# Fitting a minibinder to an LprI domain

Burying an oily surface is favorable in water, but burying a charge without a partner is costly. This site, on the lysozyme inhibitor LprI N-terminal domain-containing protein from Sphingomonas panacis, poses both problems at once: its helices mix leucine, isoleucine and phenylalanine with lysine, arginine and aspartate.

Target sequence: MIMASAILFADTPVIAAQIDDEAAFKQALECRAYTDFGKSLLSKFPNMLRIITKQNFYWTRRSEDLGQKFHLPPEAVWMNSLVIELKSERADSVLASCLSASSKEAFR

Starting binder, 69 residues: QSPMAKAQSIISNLFSKKEIKSPEDLDERAVELAKQLKKDAGDDDDDDDEDEYLIIIIIVIIMILISSQ

The predicted pose of the binder on its target:
Amino acid sequence: MIMASAILFADTPVIAAQIDDEAAFKQALECRAYTDFGKSLLSKFPNMLRIITKQNFYWTRRSEDLGQKFHLPPEAVWMNSLVIELKSERADSVLASCLSASSKEAFR
Amino acid sequence: QSPMAKAQSIISNLFSKKEIKSPEDLDERAVELAKQLKKDAGDDDDDDDEDEYLIIIIIVIIMILISSQ
């Protein structure tokens, strides 16, 4: 028996689950913020706006679902998304990650 | 293909062939390019495949819009 495996899992599952939920919530807030910014940029491009709006709706709902795990009402979740700093040098990589994730999980 | 080469190809296809008359014109070009990219990849007409290719173009367009500010 490998004793290190048993020790690693004795307390880790609870901590890992908490960390996973926090990371998922931060991702949802960030993706909500960046897709909302994308909506403002694409406001004159109807087909592209339609796509980014669907993605923003997915991240909005996901952020609210995850916020419930942290006992945050939707208004508090919204305020948390508003304070996300939008960095232009990161926007392409963040949006690529957000849109890839949401297109694979959104509603097949 | 590298992400940079893909982005450069998208930019070339959207901007180099004829003058863009309006935001709606560019939006329509993006849809047409997405259809072409799907076709070039050999994909079937699965429902959301075109949208996946349009997502790639959206990222490029956002990058351009941010840079032009």

All structures and effects here come from calculation, and none from experiment. A script picks the swaps, always in the binder, and each mutant is compared with the incumbent, the best design so far.

## Around target Phe45 and Ile51

Q: What happens with D48Q and L54Y together?

A: Predicted affinity falls sharply. Binder position 48, in a loop, has no lasting contact either way. In the third helix, Leu54 touches target Ile51, and Tyr54 adds Asn47 and Met48. But binder Ala30, Asp51 and Ile55 each lose a contact, so the ring may displace its neighbors, though neither swap is tested alone.

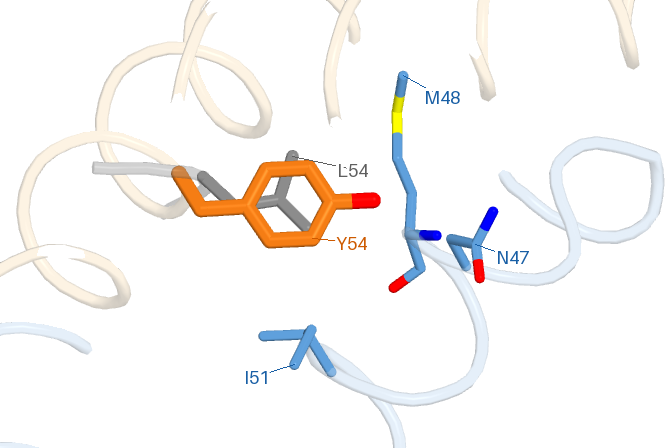
L54Y beside target Asn47, Met48 and Ile51, with the old side chain gray, the new one orange and target residues blue. These views use one predicted model apiece and draw its polar contacts as dashes; the description keeps to bonds found in a majority of the models.

Q: How about P23W with Q69I?

A: Predicted affinity holds about level, and the incumbent stays. In the second helix, Trp23 rests on target Lys44 and Phe45 just as proline does. The binder's last residue gives up a faint touch on target Leu41, and small gains and losses elsewhere may cancel.

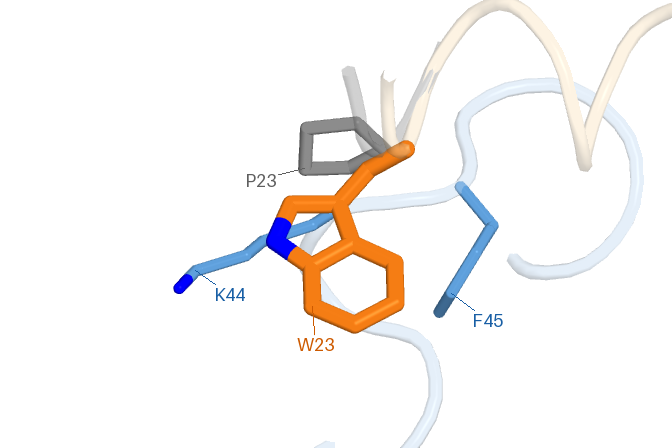
P23W beside target Lys44 and Phe45.

Q: What do L54E and I55V do?

A: They bring a steep fall in predicted affinity, with no reliable binding arrangement. In the incumbent, both residues cover target Ile51, and Ile55 also reaches Leu99. Adding a charge while shortening its neighbor plausibly spoils that oily contact.

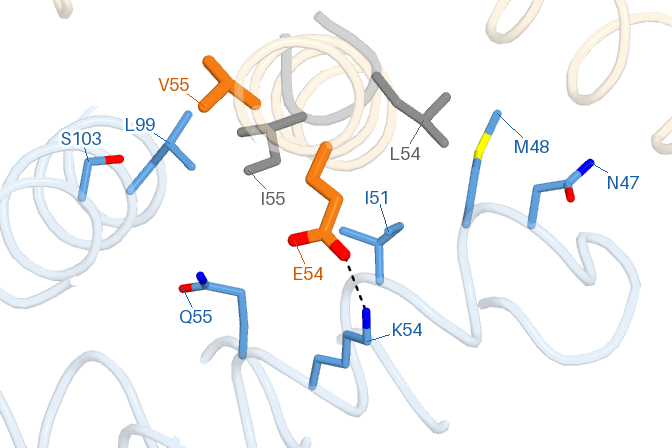
L54E and I55V near target Met48, Ile51 and Leu99.

Q: And D51Y on its own?

A: Predicted affinity falls a long way, and the model cannot place the binder with confidence. Binder Asp51 lies against target Ile51, near Arg50, a setting that may suit a small acid better than a bulky ring.

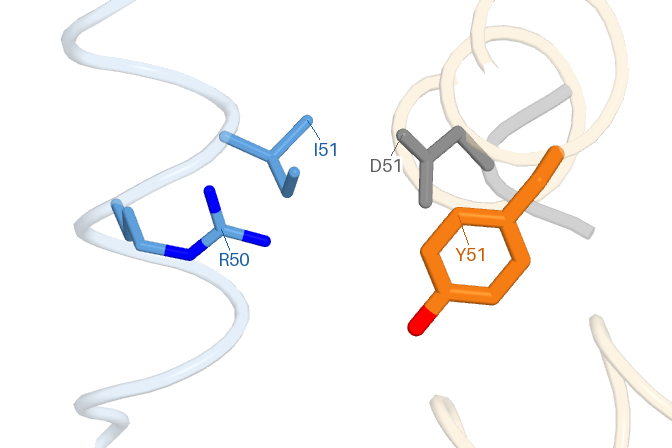
D51Y near target Arg50 and Ile51.

## Along the binder's third helix

Q: Where do L65F and Q69E lead?

A: To a large fall in predicted affinity. Phe65 keeps leucine's contact with target Leu41, while position 69 goes from brushing Leu41 to brushing Phe37. Binder Ile58, Ile59, Ile62 and Ile66 all gain or lose partners, suggesting a shifted helix, but either swap could be responsible.

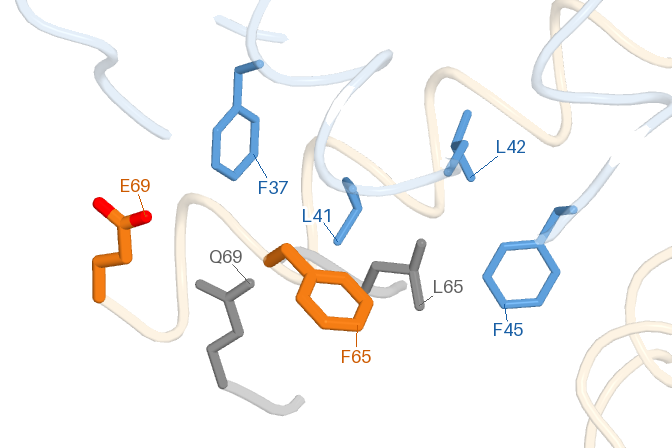
L65F and Q69E near target Phe37, Leu41, Leu42 and Phe45.

Q: What is the effect of I58K?

A: Predicted affinity falls heavily, and no convincing complex emerges. Binder Ile58 sits on target Met48 and Ile51, where lysine would probably bury an unpaired charge.

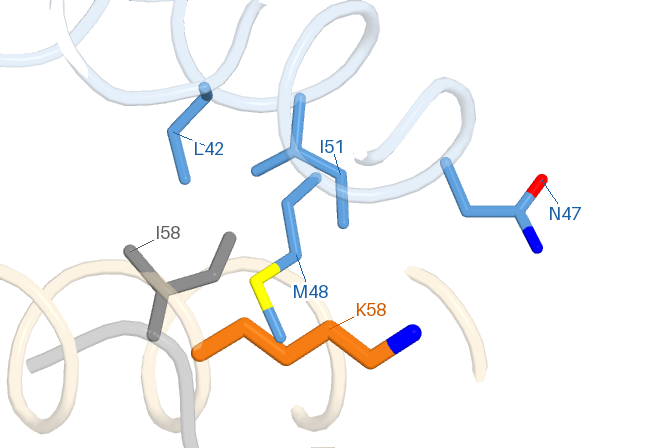
I58K near target Leu42, Asn47, Met48 and Ile51.

Q: What about I61V?

A: Predicted affinity barely moves, so isoleucine stays. Valine still reaches target Met48, which suggests the extra carbon contributes little.

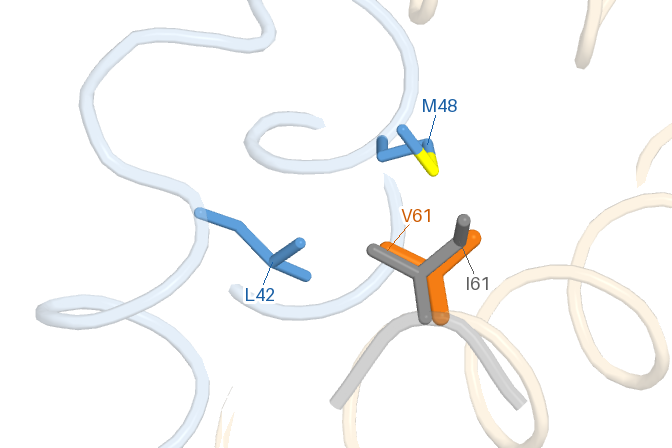
I61V near target Leu42 and Met48.

Q: How does S68K fare?

A: Predicted affinity falls sharply, and the binder's placement becomes uncertain. Binder Ser68 has no stable contact with the target, so the contacts do not explain this result.

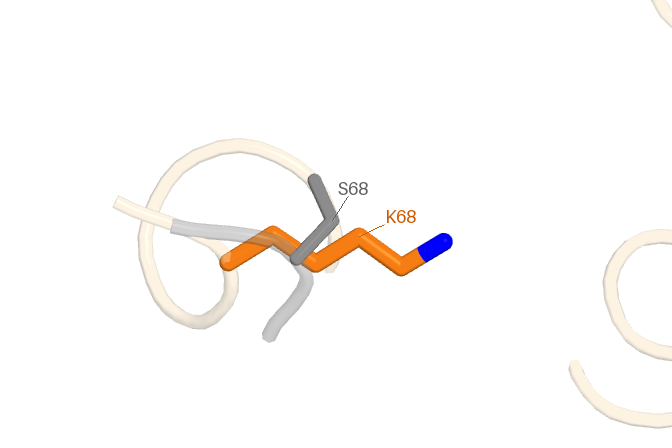
S68K, with no target residue close enough to draw.

## The surface around target Leu95

Q: What does I55W do?

A: Predicted affinity rises, and this mutant becomes the incumbent. Binder Ile55 touches target Ile51 and Leu99. Tryptophan spans target Ile52, Gln55, Leu95, Leu99 and Phe107, and hydrogen-bonds to the Leu95 backbone. Its broad ring and NH donor seem well matched to an oily surface with an available carbonyl. Binder Ile59 meanwhile trades target Leu99 for Leu95.

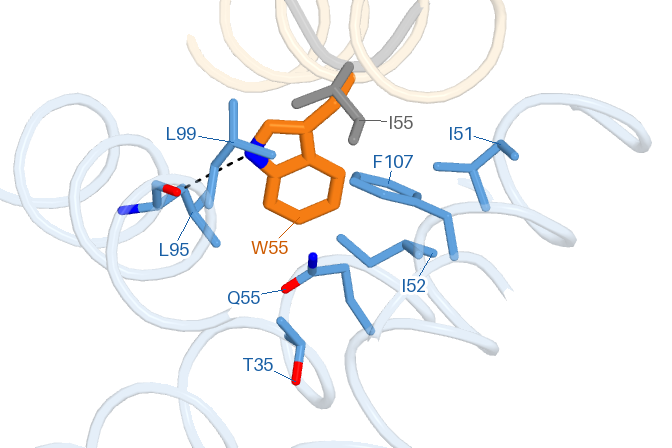
I55W among target Ile51, Ile52, Gln55, Leu95, Leu99 and Phe107.

Q: What comes of I62F?

A: A fall in predicted affinity. Binder Ile62 touches target Leu42 and Leu95, whereas phenylalanine meets Phe37, Gly38, Leu41, Ile52, Ala91 and Leu95. However, binder Asp51, Glu52 and Trp55 all leave target Phe107. Making room for the ring may cost contact farther along the helix.

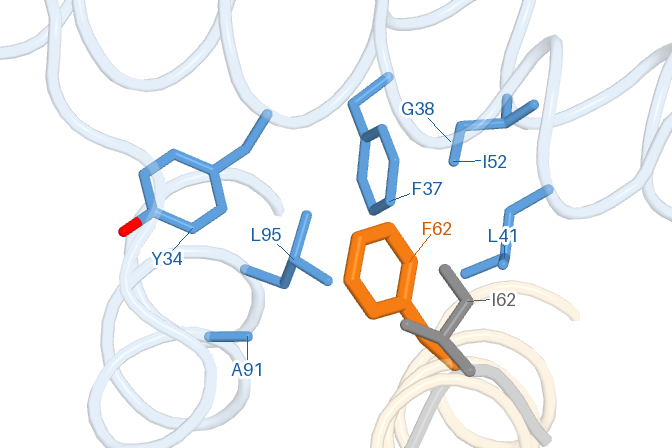
I62F among target Phe37, Gly38, Leu41, Ile52, Ala91 and Leu95.

Q: And I59V paired with S67Q?

A: Predicted affinity falls. Binder Val59 keeps target Asp92 and Leu95 but loses Ala96, and binder Met63 slips off target Ala91. Position 67 makes no lasting contact before or after, which tentatively points to the shorter valine.

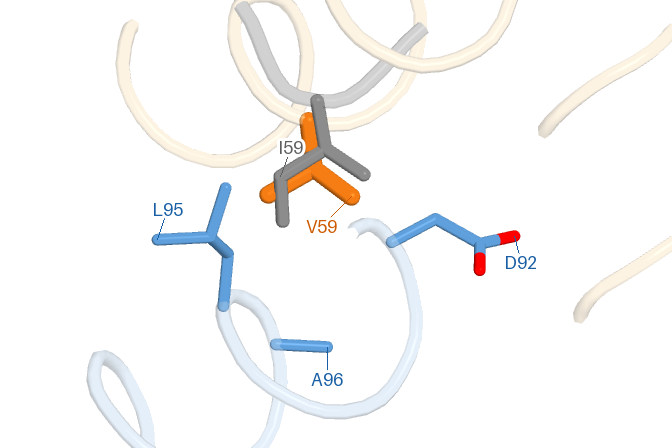
I59V beside target Asp92, Leu95 and Ala96.

## Near target Arg50, Lys54 and Asp92

Q: What follows from D51F with I58L?

A: Predicted affinity falls steeply, leaving no dependable model of the complex. In the current incumbent, binder Asp51 forms salt bridges with target Arg50 and Lys54, which phenylalanine cannot do. Leucine also changes the shape offered to target Met48 and Ile51, so both swaps may contribute.

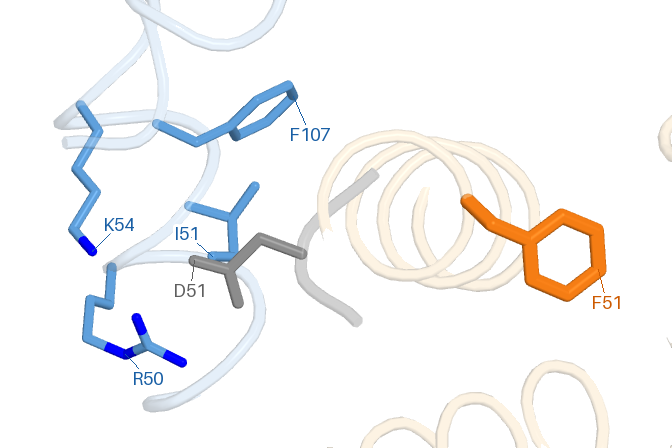
D51F, laid onto the earlier design's pose, near target Arg50, Ile51, Lys54 and Phe107.

Q: How do E52V and I59Y fare?

A: The fall in predicted affinity is large. Binder Glu52 lies against target Lys104 and Phe107, while valine only grazes Ser103. Tyr59 keeps isoleucine's partners and adds a hydrogen bond to target Asp92, but binder Trp55 loses its bond to the Leu95 backbone. The two swaps' effects cannot be separated.

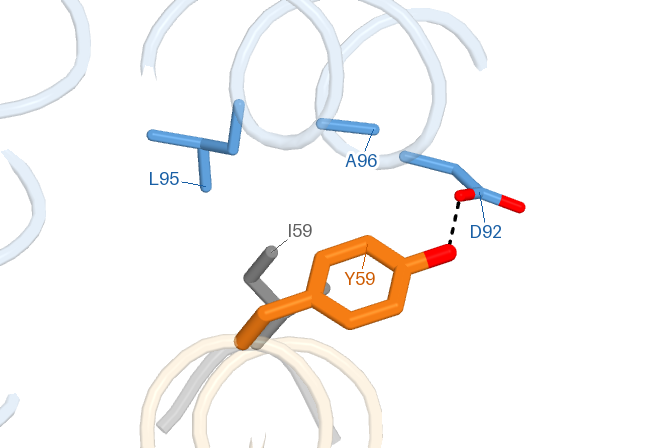
I59Y beside target Asp92, Leu95 and Ala96.

Q: What about L26A plus D51V?

A: Predicted affinity falls far, and the model finds no trustworthy fit. Alanine shortens the side chain that covers target Phe45, and valine removes the acid paired with target Arg50 and Lys54. Either loss could matter.

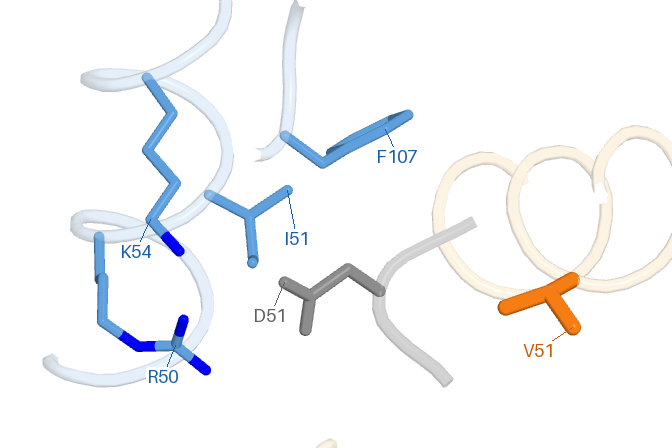
D51V, laid onto the earlier design's pose, near target Arg50, Ile51, Lys54 and Phe107.

Q: What does I59V do by itself?

A: Predicted affinity falls, so this swap needs no help from S67Q to do harm. This time valine keeps target Asp92, Leu95 and Ala96, but binder Trp55 loses its hydrogen bond. Binder Met63 leaves target Ala91 in both valine mutants, hinting that isoleucine helps seat its neighbors.

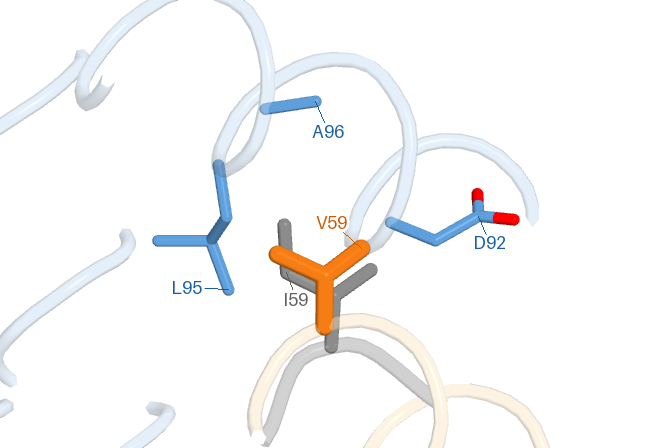
I59V near target Asp92, Leu95 and Ala96.

Q: And I59K?

A: Predicted affinity falls sharply. Binder Lys59 gains a salt bridge with target Asp92 and still touches Leu95 and Ala96, but binder Met63 again loses target Ala91. The ion pair probably cannot repay the cost of putting a charge where isoleucine fits snugly.

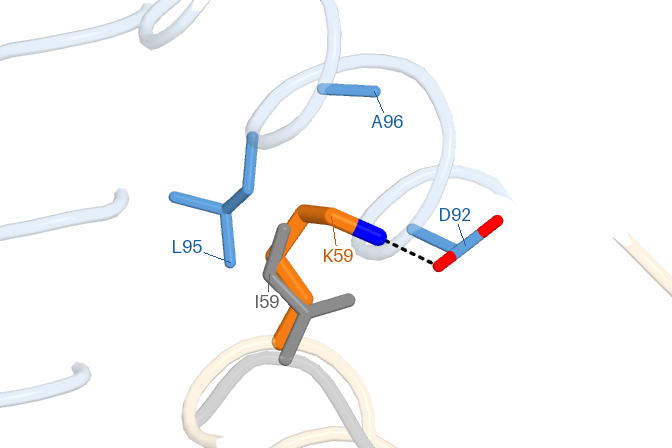
I59K beside target Asp92, Leu95 and Ala96.

## Across the middle of the site

Q: What is the result of I58M?

A: Predicted affinity is essentially unchanged, and the incumbent remains. Methionine keeps target Met48 and Ile51 and adds Leu42 and Ile52. Losses may offset this: binder Asp51 parts from target Lys54, and binder Ile62 from target Leu95.

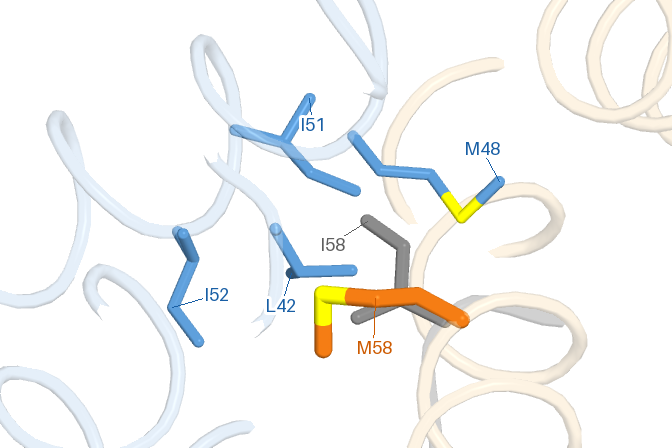
I58M among target Leu42, Met48, Ile51 and Ile52.

Q: What happens with M4R and I62F together?

A: Predicted affinity rises, making this the new incumbent. In the binder's first helix, Met4 has no regular partner, while Arg4 forms a salt bridge with target Asp92. Binder Phe62 trades target Leu42 for Phe37, Gly38, Leu41 and Ala91, keeping Leu95. Since I62F alone lowers predicted affinity on the same background, Arg4 makes the difference, perhaps by adding an ion pair without replacing a packed residue. M4R is never tested alone, so whether the ring helps here is unknown.

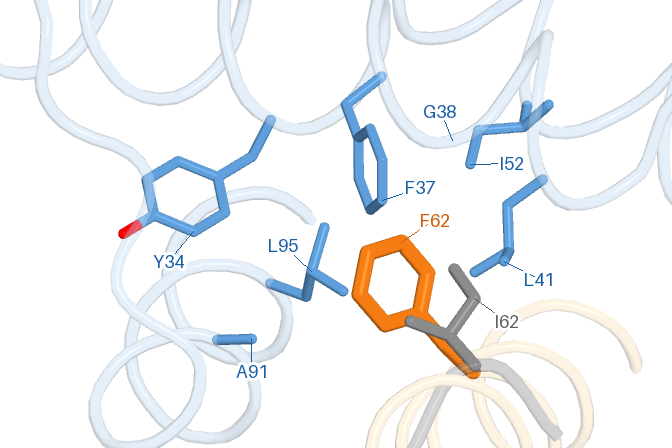
I62F among target Phe37, Gly38, Leu41, Ala91 and Leu95.

## The whole interface

The best design carries M4R, I55W and I62F, and its predicted affinity is far above the starting binder's, with a confidently modelled interface.

Final sequence: QSPRAKAQSIISNLFSKKEIKSPEDLDERAVELAKQLKKDAGDDDDDDDEDEYLWIIIIVIFMILISSQ

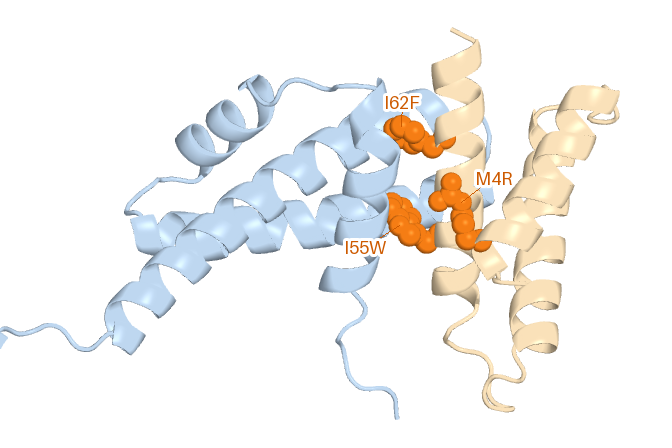
The final complex, with the target pale blue, the binder pale orange and side chains that differ from the start as orange spheres.

The predictions favor a hydrophobic third helix with charges at its borders. Binder position 55 does best with tryptophan, covering the surface around target Leu95 and bonding to its backbone. Position 58 takes isoleucine or methionine against target Met48 and Ile51, position 59 prefers isoleucine, and position 61 accepts isoleucine or valine. Phe62 is supported only alongside Arg4.

At the borders, the models favor binder Asp51 facing target Arg50 and Lys54, and binder Arg4 facing target Asp92. The final design also keeps binder Leu54 on target Ile51, Leu26 on target Phe45, and the untested Asp27 hydrogen-bonded to target Asn47 and the Met48 backbone.

The predictions argue against lysine at binder positions 58, 59 or 68, valine at 59, and replacing Asp51 with an aromatic or hydrophobic residue. A new contact is worth judging by what its neighbors lose as well as by what it adds.